The target is a DUF3622 domain-containing protein from Gammaproteobacteria.

Target sequence: MATSKKYNFKIKQDGATWSTKITRRVSSQRTVISKKQDGFASEAEAQAWGEKEIALFLENLSARNKRRSKPRTEN

Starting nanobody, numbered sequentially: QVQLVESGGGLVQTGGSLRLSCAASGRTSSTYSMGWFRQAPGKEREFVSSIFLLFGTTFYANSVKGRFTISRDNAKNTVYLQMNSLKAEDTAVYYCAALDLSSPPGVTSMKPGYWGQGTQVTVSS

Co-folded model of the target and the binder:
């Protein structure tokens, strides 16, 4: 929910194939490419990959936060 | 797992409209796409429409573009198929389908996936 604007994807047609890149906003003025996949045969496949990857990432992040204890700082 | 329940089928005249609903229940948190397939007697099941639940992107078979609209209500875990300008060729059992995160990415592939029991749509002249 609050992270949906932080993670996004863009698809692009390169000749006969399509590609998808996952982006992550790291500051108000900076976005980095987190993951990229080339060679999809169709726009629909490129879109599906992007949607699934972000959904998978958000699910894994949520699961990790529920199990996470506070960080330790020590000798 | 995920259970899918369709509703809204029925008998309608050519040119008419119907709205199908598919409510998802169970472990729906891993479902990333829902959609509709249809099967006429003696024919293979064919893709109709799908929607990706995170960003709301939609896809349609060419035979229904401009006539059918898929939409979603994520709070209710429900998708809808608004069917307008119905033709005799649209007569079929309509199945709701869902993809979870264990499935390969895809628009028209529902293996492995979840299927509803289907709802009959009959278009008569």
């Amino acid at each position: 929910m609050a992270t949906s604007k932080k993670y996004n994807f863009k698809i692009k047609q390169d000749g006969a194939t399509w590609s998808t890149k996952i982006t992550r906003r790291v500051s108000s003025q900076r976005t980095v490419i987190s993951k990229k996949q080339d060679g999809f045969a169709s726009e629909a496949e490129a879109q599906a990959w992007g949607e699934k990857e972000i959904a998978l990432f958000l699910e894994n992040l949520s699961a990790r936060n529920k199990r996470r204890s506070k960080p330790r700082t020590e000798n | 797992q995920v259970q899918l329940v369709e509703s809204g089928g029925g008998l309608v005249q050519t040119g008419g409209s119907l709205r199908l609903s598919c409510a998802a229940s169970g472990r729906t948190s891993s479902t990333y796409s829902m959609g509709w397939f249809r099967q006429a007697p003696g024919k293979e099941r064919e893709f109709v429409s799908s929607i990706f639940l995170l960003f709301g992107t939609t896809f349609y078979a060419n035979s229904v573009k401009g006539r059918f609209t898929i939409s979603r209500d994520n709070a209710k875990n429900t998708v809808y198929l608004q069917m307008n300008s119905l033709k005799a060729e649209d007569t079929a059992v309509y199945y709701c389908a869902a993809l979870d995160l264990s499935s390969p990415p895809g628009v028209t592939s529902m293996k492995p996936g979840y299927w509803g029991q289907g709802t009959q749509v009959t278009v008569s002249s």

All structures and binding changes here come from a computer model's assessment of each variant, not from measurements.

## Variant 1: T57Q and G106H

In the nanobody's CDR2, T57 hydrogen-bonded to target Q47 and E51, while G106 in CDR3 grazed target A48. Predicted affinity was essentially unchanged, so the starting sequence remained the working design.

The binder shifted, leaving Q57 and H106 only brushing target N8 and E45, respectively. New packing by binder Y32 and F52 may have offset the lost contacts.

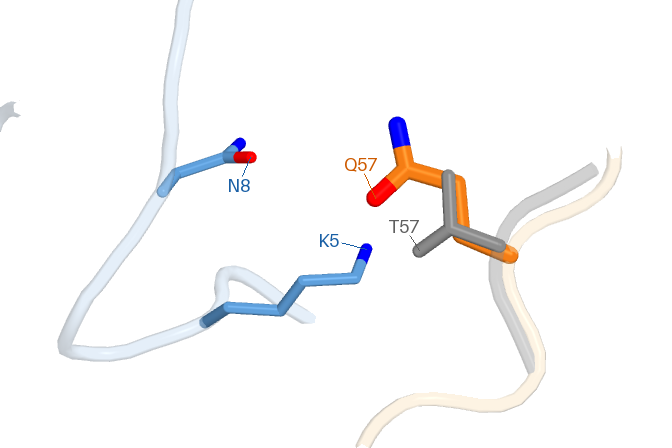
T57Q near target K5 and N8, with the old side chain gray, the new one orange and target residues blue. These views use one predicted model apiece and draw its polar contacts as dashes; some don't hold up in repeat predictions, and the text doesn't count them.

## Variant 2: Y32K and P104M

Y32 in CDR1 rested against target K52, which P104 in CDR3 touched lightly. The variant was predicted to bind more weakly and was dropped.

The model could not place it reliably. Replacing an aromatic ring with a positive charge beside a target lysine is a plausible cause, though losing proline's stiffness could also matter.

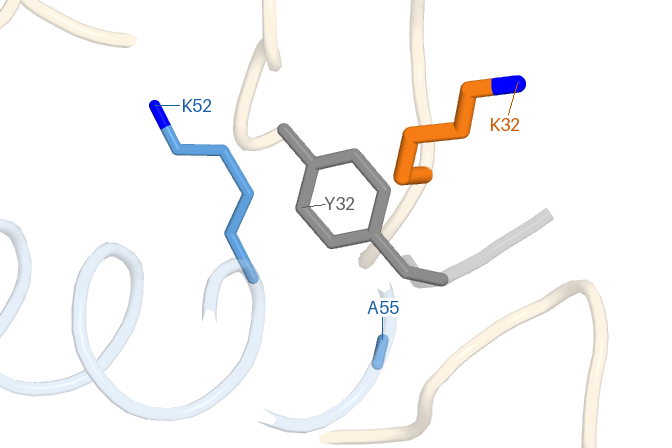
Y32K with target K52 and A55.

## Variant 3: F52I and F55L

Both edits were in CDR2, where F52 lay against target A48 and E51, and F55 against target F9, E51 and I54. The pair was expected to hurt and was not kept.

No dependable binding geometry emerged. The smaller aliphatic side chains may have covered this surface less well than the two rings.

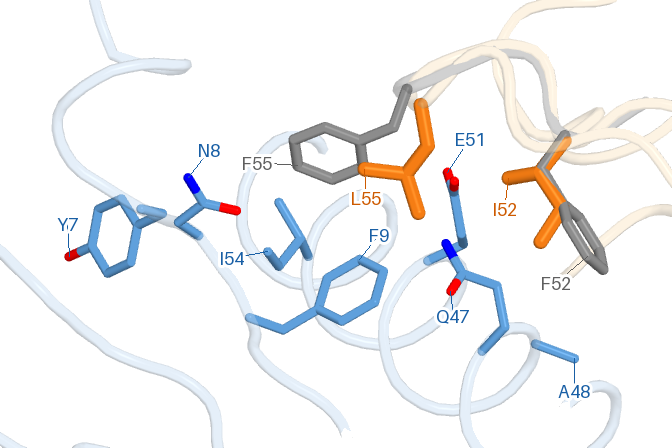
F52I and F55L near target F9, A48, E51 and I54.

## Variant 4: L54E and P105S

L54 in CDR2 contacted target I54 and L58, and P105 in CDR3 sat against target A48, W49 and K52. The variant was level by the score, and the working design stayed.

In a shifted pose, E54 still reached target L58, while S105 had no lasting contact. Neither original side chain seemed essential at this stage.

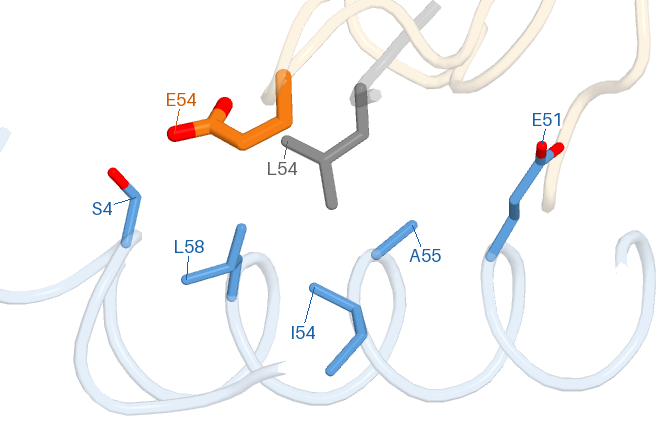
L54E with target E51, I54, A55 and L58.

## Variant 5: Y32D and G106E

These edits put acids in place of Y32, which leaned on target K52, and G106, at the edge of target A48. Predicted affinity fell, and both were discarded.

The placement was uncertain. Aspartate might have paired with the lysine, but it lacks tyrosine's packing surface, and extra negative charge may suit this glutamate-rich helix poorly.

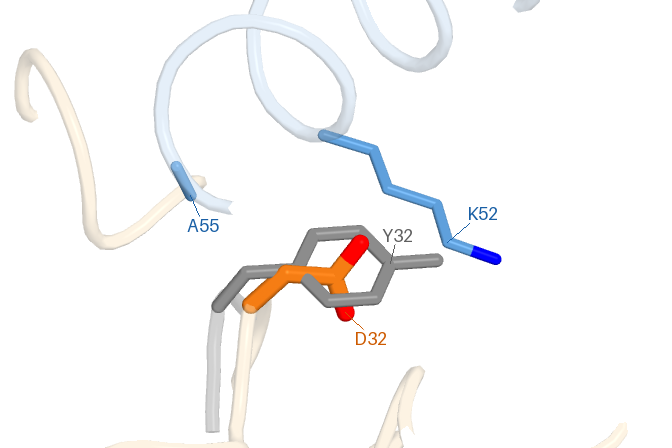
Y32D beside target K52 and A55.

## Variant 6: F55L and T57P

F55 covered target F9, E51 and I54, and T57 hydrogen-bonded to target Q47 and E51. This variant was inferior by the score and was set aside.

It had no trustworthy pose. Proline lacks threonine's hydroxyl and could distort CDR2, but F55L had already appeared in a weaker prediction, so either edit could be responsible.

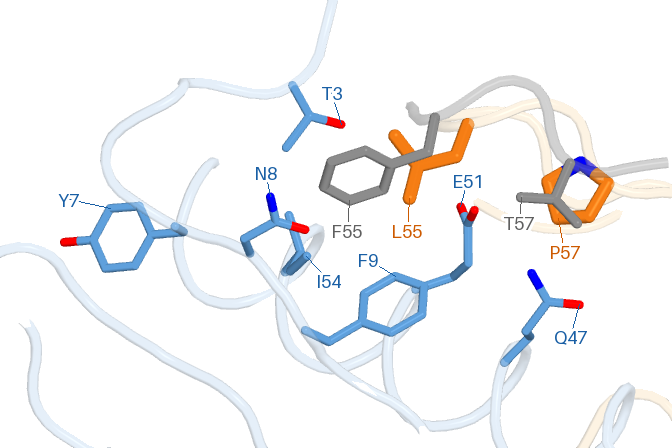
F55L and T57P near target F9, Q47, E51 and I54.

## Variant 7: F55H and P104L

Histidine replaced the ring lying on target F9, E51 and I54, and leucine replaced the proline skimming target K52. The variant was predicted to bind worse, leaving the working design unchanged.

Without a reliable pose, the cause was unclear. Histidine may have fitted poorly, or CDR3 may have needed the proline's rigidity.

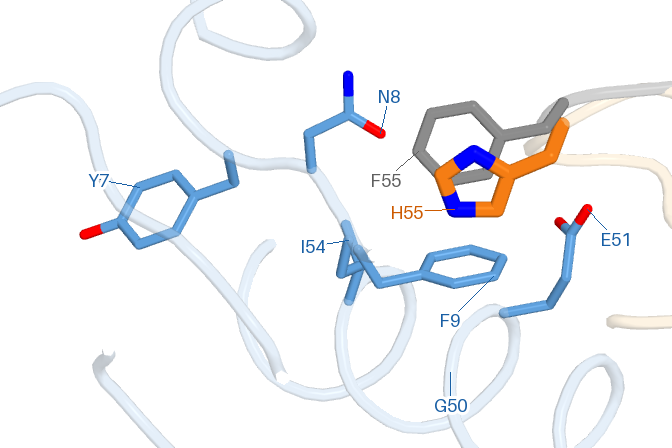
F55H with target N8, F9, E51 and I54.

## Variant 8: Y32E and P104E

Glutamate replaced both Y32 and P104, two binder neighbors of target K52. The edits were expected to hurt and were left behind.

Again the model found no convincing placement. Both charges had now fared poorly at position 32, suggesting that the ring's packing mattered more than charge pairing, although each test included a second edit.

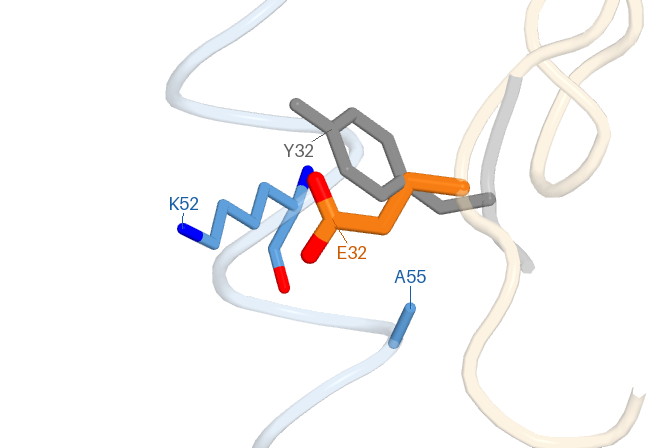
Y32E next to target K52 and A55.

## Variant 9: S30R and F55Q

S30 in CDR1 only just reached target E59, while F55 packed against target F9, E51 and I54. The variant was predicted to bind much more tightly and became the working design.

R30 lay against target E59 and formed a salt bridge with it. Q55 still packed on target F9, but also hydrogen-bonded to target N8, Q47 and the F9 backbone, while its own backbone bonded to target E51. Glutamine's amide both donates and accepts hydrogen bonds, which probably suited this junction of strand and helix. The two edits' shares could not be separated.

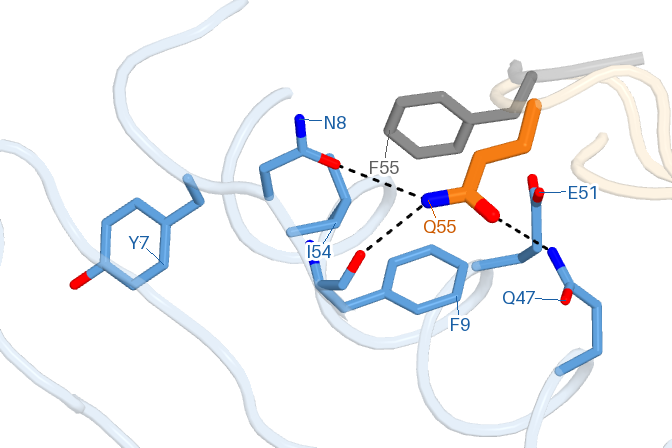
F55Q among target N8, F9, Q47 and E51.

## Variant 10: L54V and F59R

L54 now touched target F9 and I54, with a backbone hydrogen bond to target E51. F59 in CDR2 spanned target E43, A44 and Q47. Predicted affinity fell sharply, and the variant was rejected.

The binder moved, leaving V54 on target A55 and R59 on target Q47 alone. Valine's shorter reach and the loss of the flat ring may both have loosened CDR2.

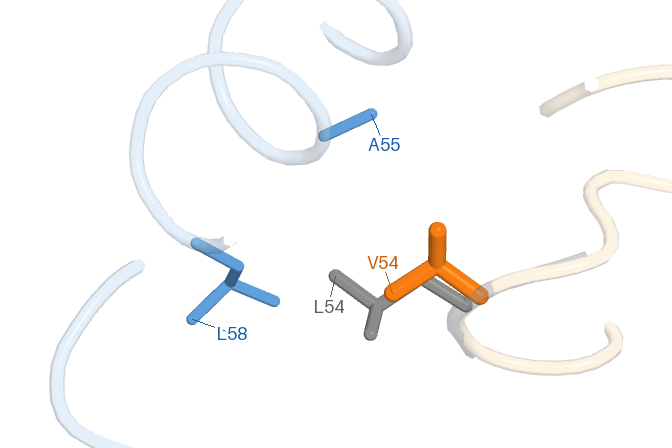
L54V with target A55 and L58.

## Variant 11: R30K and S102N

R30 packed and paired with target E59, and S102 in CDR3 brushed target K52. The variant was far inferior by the score, so neither edit was kept.

K30 preserved the salt bridge but not the packing, N102 made no stable contact, and the pose shifted. Charge alone apparently was not enough, though the asparagine may instead have disturbed CDR3.

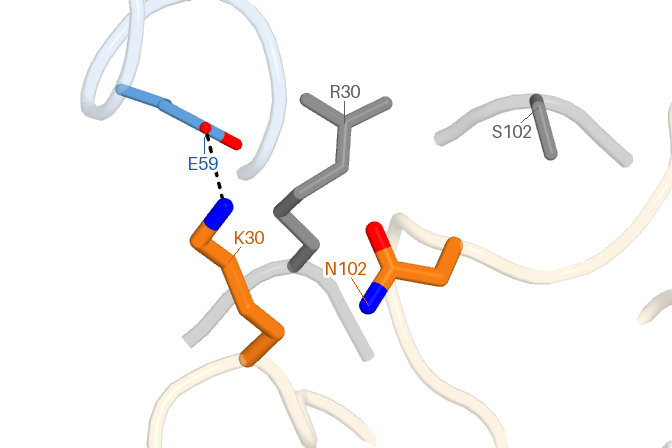
R30K and S102N, shown with target E59.

## Variant 12: T57L and P105Y

T57 hydrogen-bonded to target Q47, and P105 nestled against target A48, W49 and K52. The variant was predicted to bind far worse and was abandoned.

L57 moved onto target F9, while Y105 packed on target W49 and K52 and hydrogen-bonded to target E53. Binder R30 and F52 lost packing, however, suggesting that the bulkier side chains made their contacts at the expense of the overall fit.

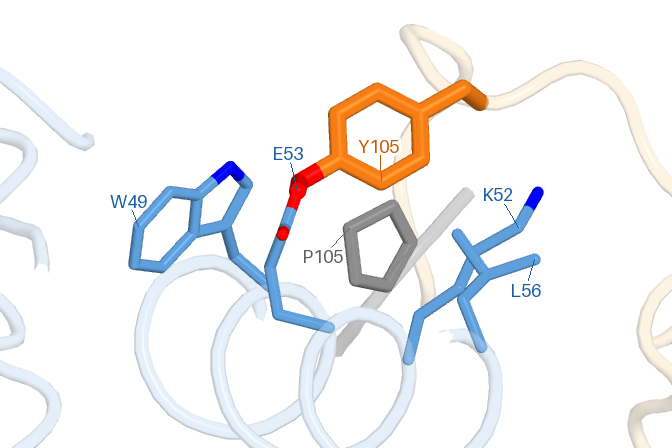
P105Y near target W49, K52, E53 and L56.

## Variant 13: F52H and T57H

F52 covered target Q47, A48 and E51, next to T57's hydrogen bond with target Q47. The two histidines were expected to hurt and were not adopted.

In a displaced pose, H52 packed on target E51 and bonded to its backbone, while H57 turned to target F9. Both let go of target Q47, which may have cost more than the new bond supplied.

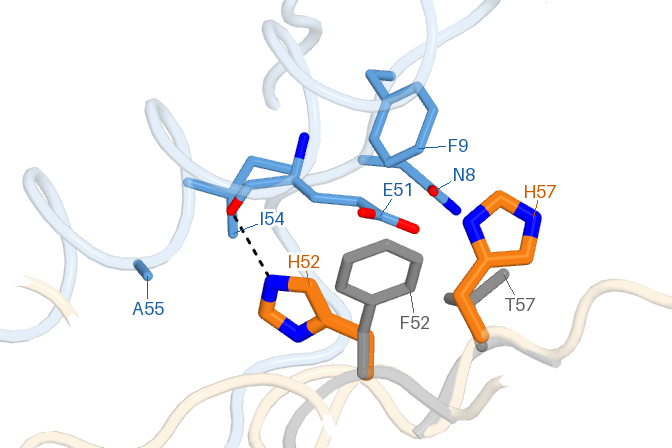
F52H and T57H with target N8, F9 and E51.

## Variant 14: F59D and D100N

F59 rested on target E43, A44 and Q47, whereas D100 in CDR3 had no consistent target contact. The variant was predicted to bind more weakly, and the working design stood.

D59 scarcely reached target Q47, and N100 remained out of contact. The binder shifted and lost CDR3 backbone bonds to target K52. Swapping a broad ring for a short acid near target E43 was the likelier cause.

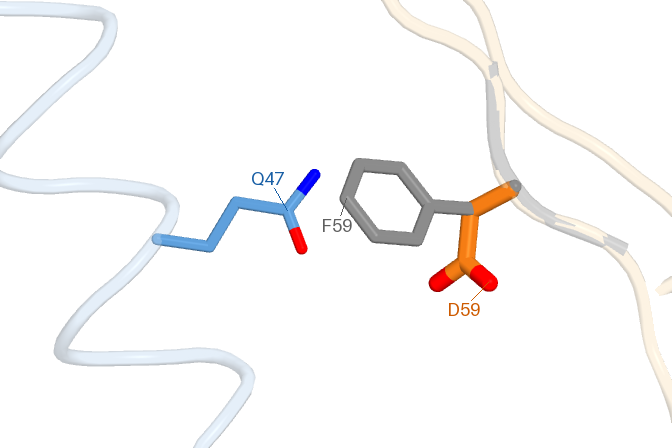
F59D beside target Q47.

## Variant 15: L54Y and G113A

L54 lay on target F9 and I54, while G113 had no steady contact with the target. Predicted affinity rose, and this became the working design.

Y54 packed against target K5, N8, I54 and L58 and hydrogen-bonded to the target Y7 backbone, while its own backbone bonded to target K5 and E51. A113 made no contact. Tyrosine's reach toward the target's N-terminal segment probably outweighed some lost CDR3 packing, although it was not tested alone.

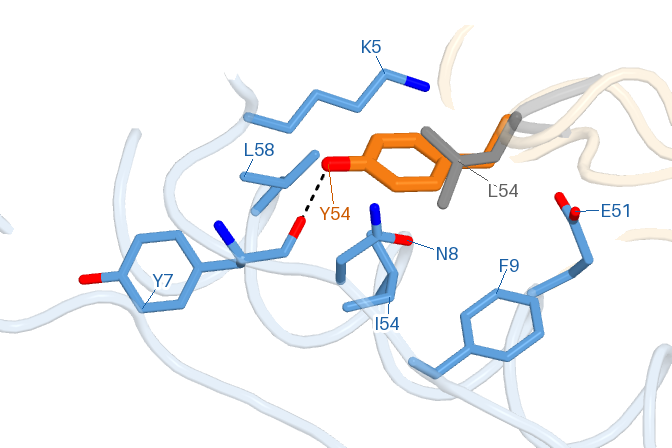
L54Y among target K5, Y7, N8, I54 and L58.

## Variant 16: R27H and Q55Y

R27 in CDR1 grazed target E59, and Q55 hydrogen-bonded to target N8, F9, Q47 and E51. The variant was predicted to bind much more weakly and was dropped.

H27 had no stable contact. Y55 packed on target K5 and I54 and bonded to the target Y7 backbone, while binder Y54 lost contacts. The ring seemed to intrude on its neighbor's site while giving up glutamine's network.

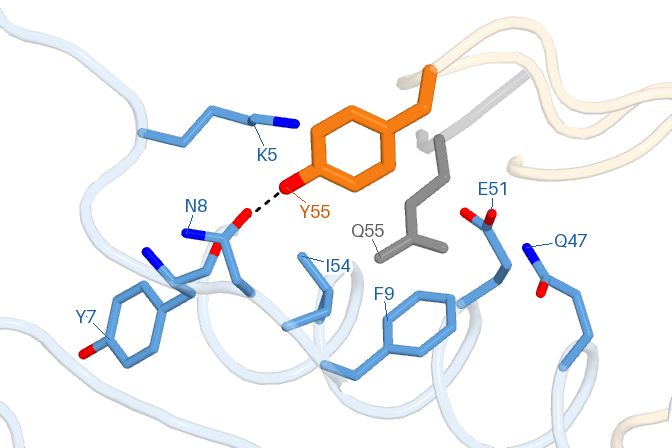
Q55Y with target K5, Y7, F9 and I54.

## Variant 17: S33G and P112Y

Neither S33 in CDR1 nor P112 touched the target consistently. The variant was superior by the score, and both edits were kept.

The new residues made no steady contact either, but binder V107 gained packing on target A44 and E45 and a backbone bond to E45. An indirect change in loop shape is possible, though the contacts do not show which edit mattered.

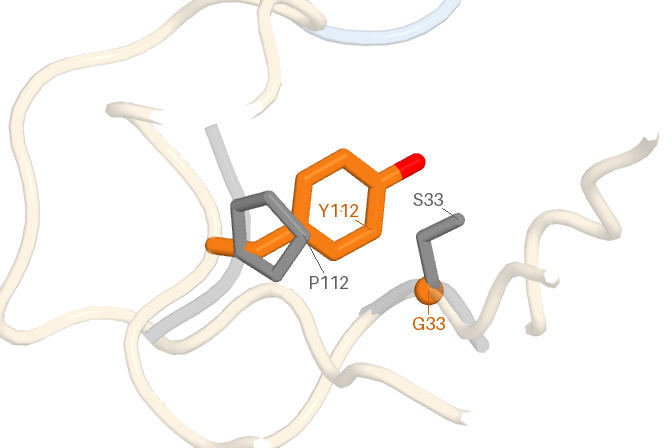
S33G and P112Y, with no target residue close enough to draw.

## What the predictions favor

Variant 17 was the best overall, with a confidently modelled interface and much tighter predicted binding than the start. It carried S30R, S33G, L54Y, F55Q, P112Y and G113A.

Final sequence: QVQLVESGGGLVQTGGSLRLSCAASGRTSRTYGMGWFRQAPGKEREFVSSIFLYQGTTFYANSVKGRFTISRDNAKNTVYLQMNSLKAEDTAVYYCAALDLSSPPGVTSMKYAYWGQGTQVTVSS

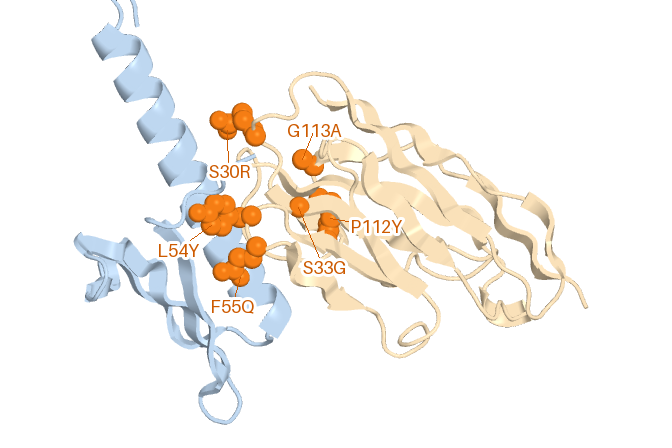
The final complex, with the target pale blue, the binder pale orange and changed side chains as orange spheres.

The predictions favored a binder that lay along the target's E43 to E59 helix and reached the neighboring strand. At the strand, they preferred glutamine at binder position 55 for hydrogen bonding and tyrosine at 54 for reach. Along the helix, they favored arginine at 30 against target E59, aromatic rings at 32, 52 and 59, and a small hydroxyl side chain at 57 for target Q47. In CDR3, L101, S103, P105 and V107 completed the interface.

Since edits came in pairs, the cautions are tentative: avoid charges at binder positions 32 and 59, leucine, histidine or tyrosine at 55, replacing P104, and bulky substitutions that gain a local contact while displacing the rest of the binder.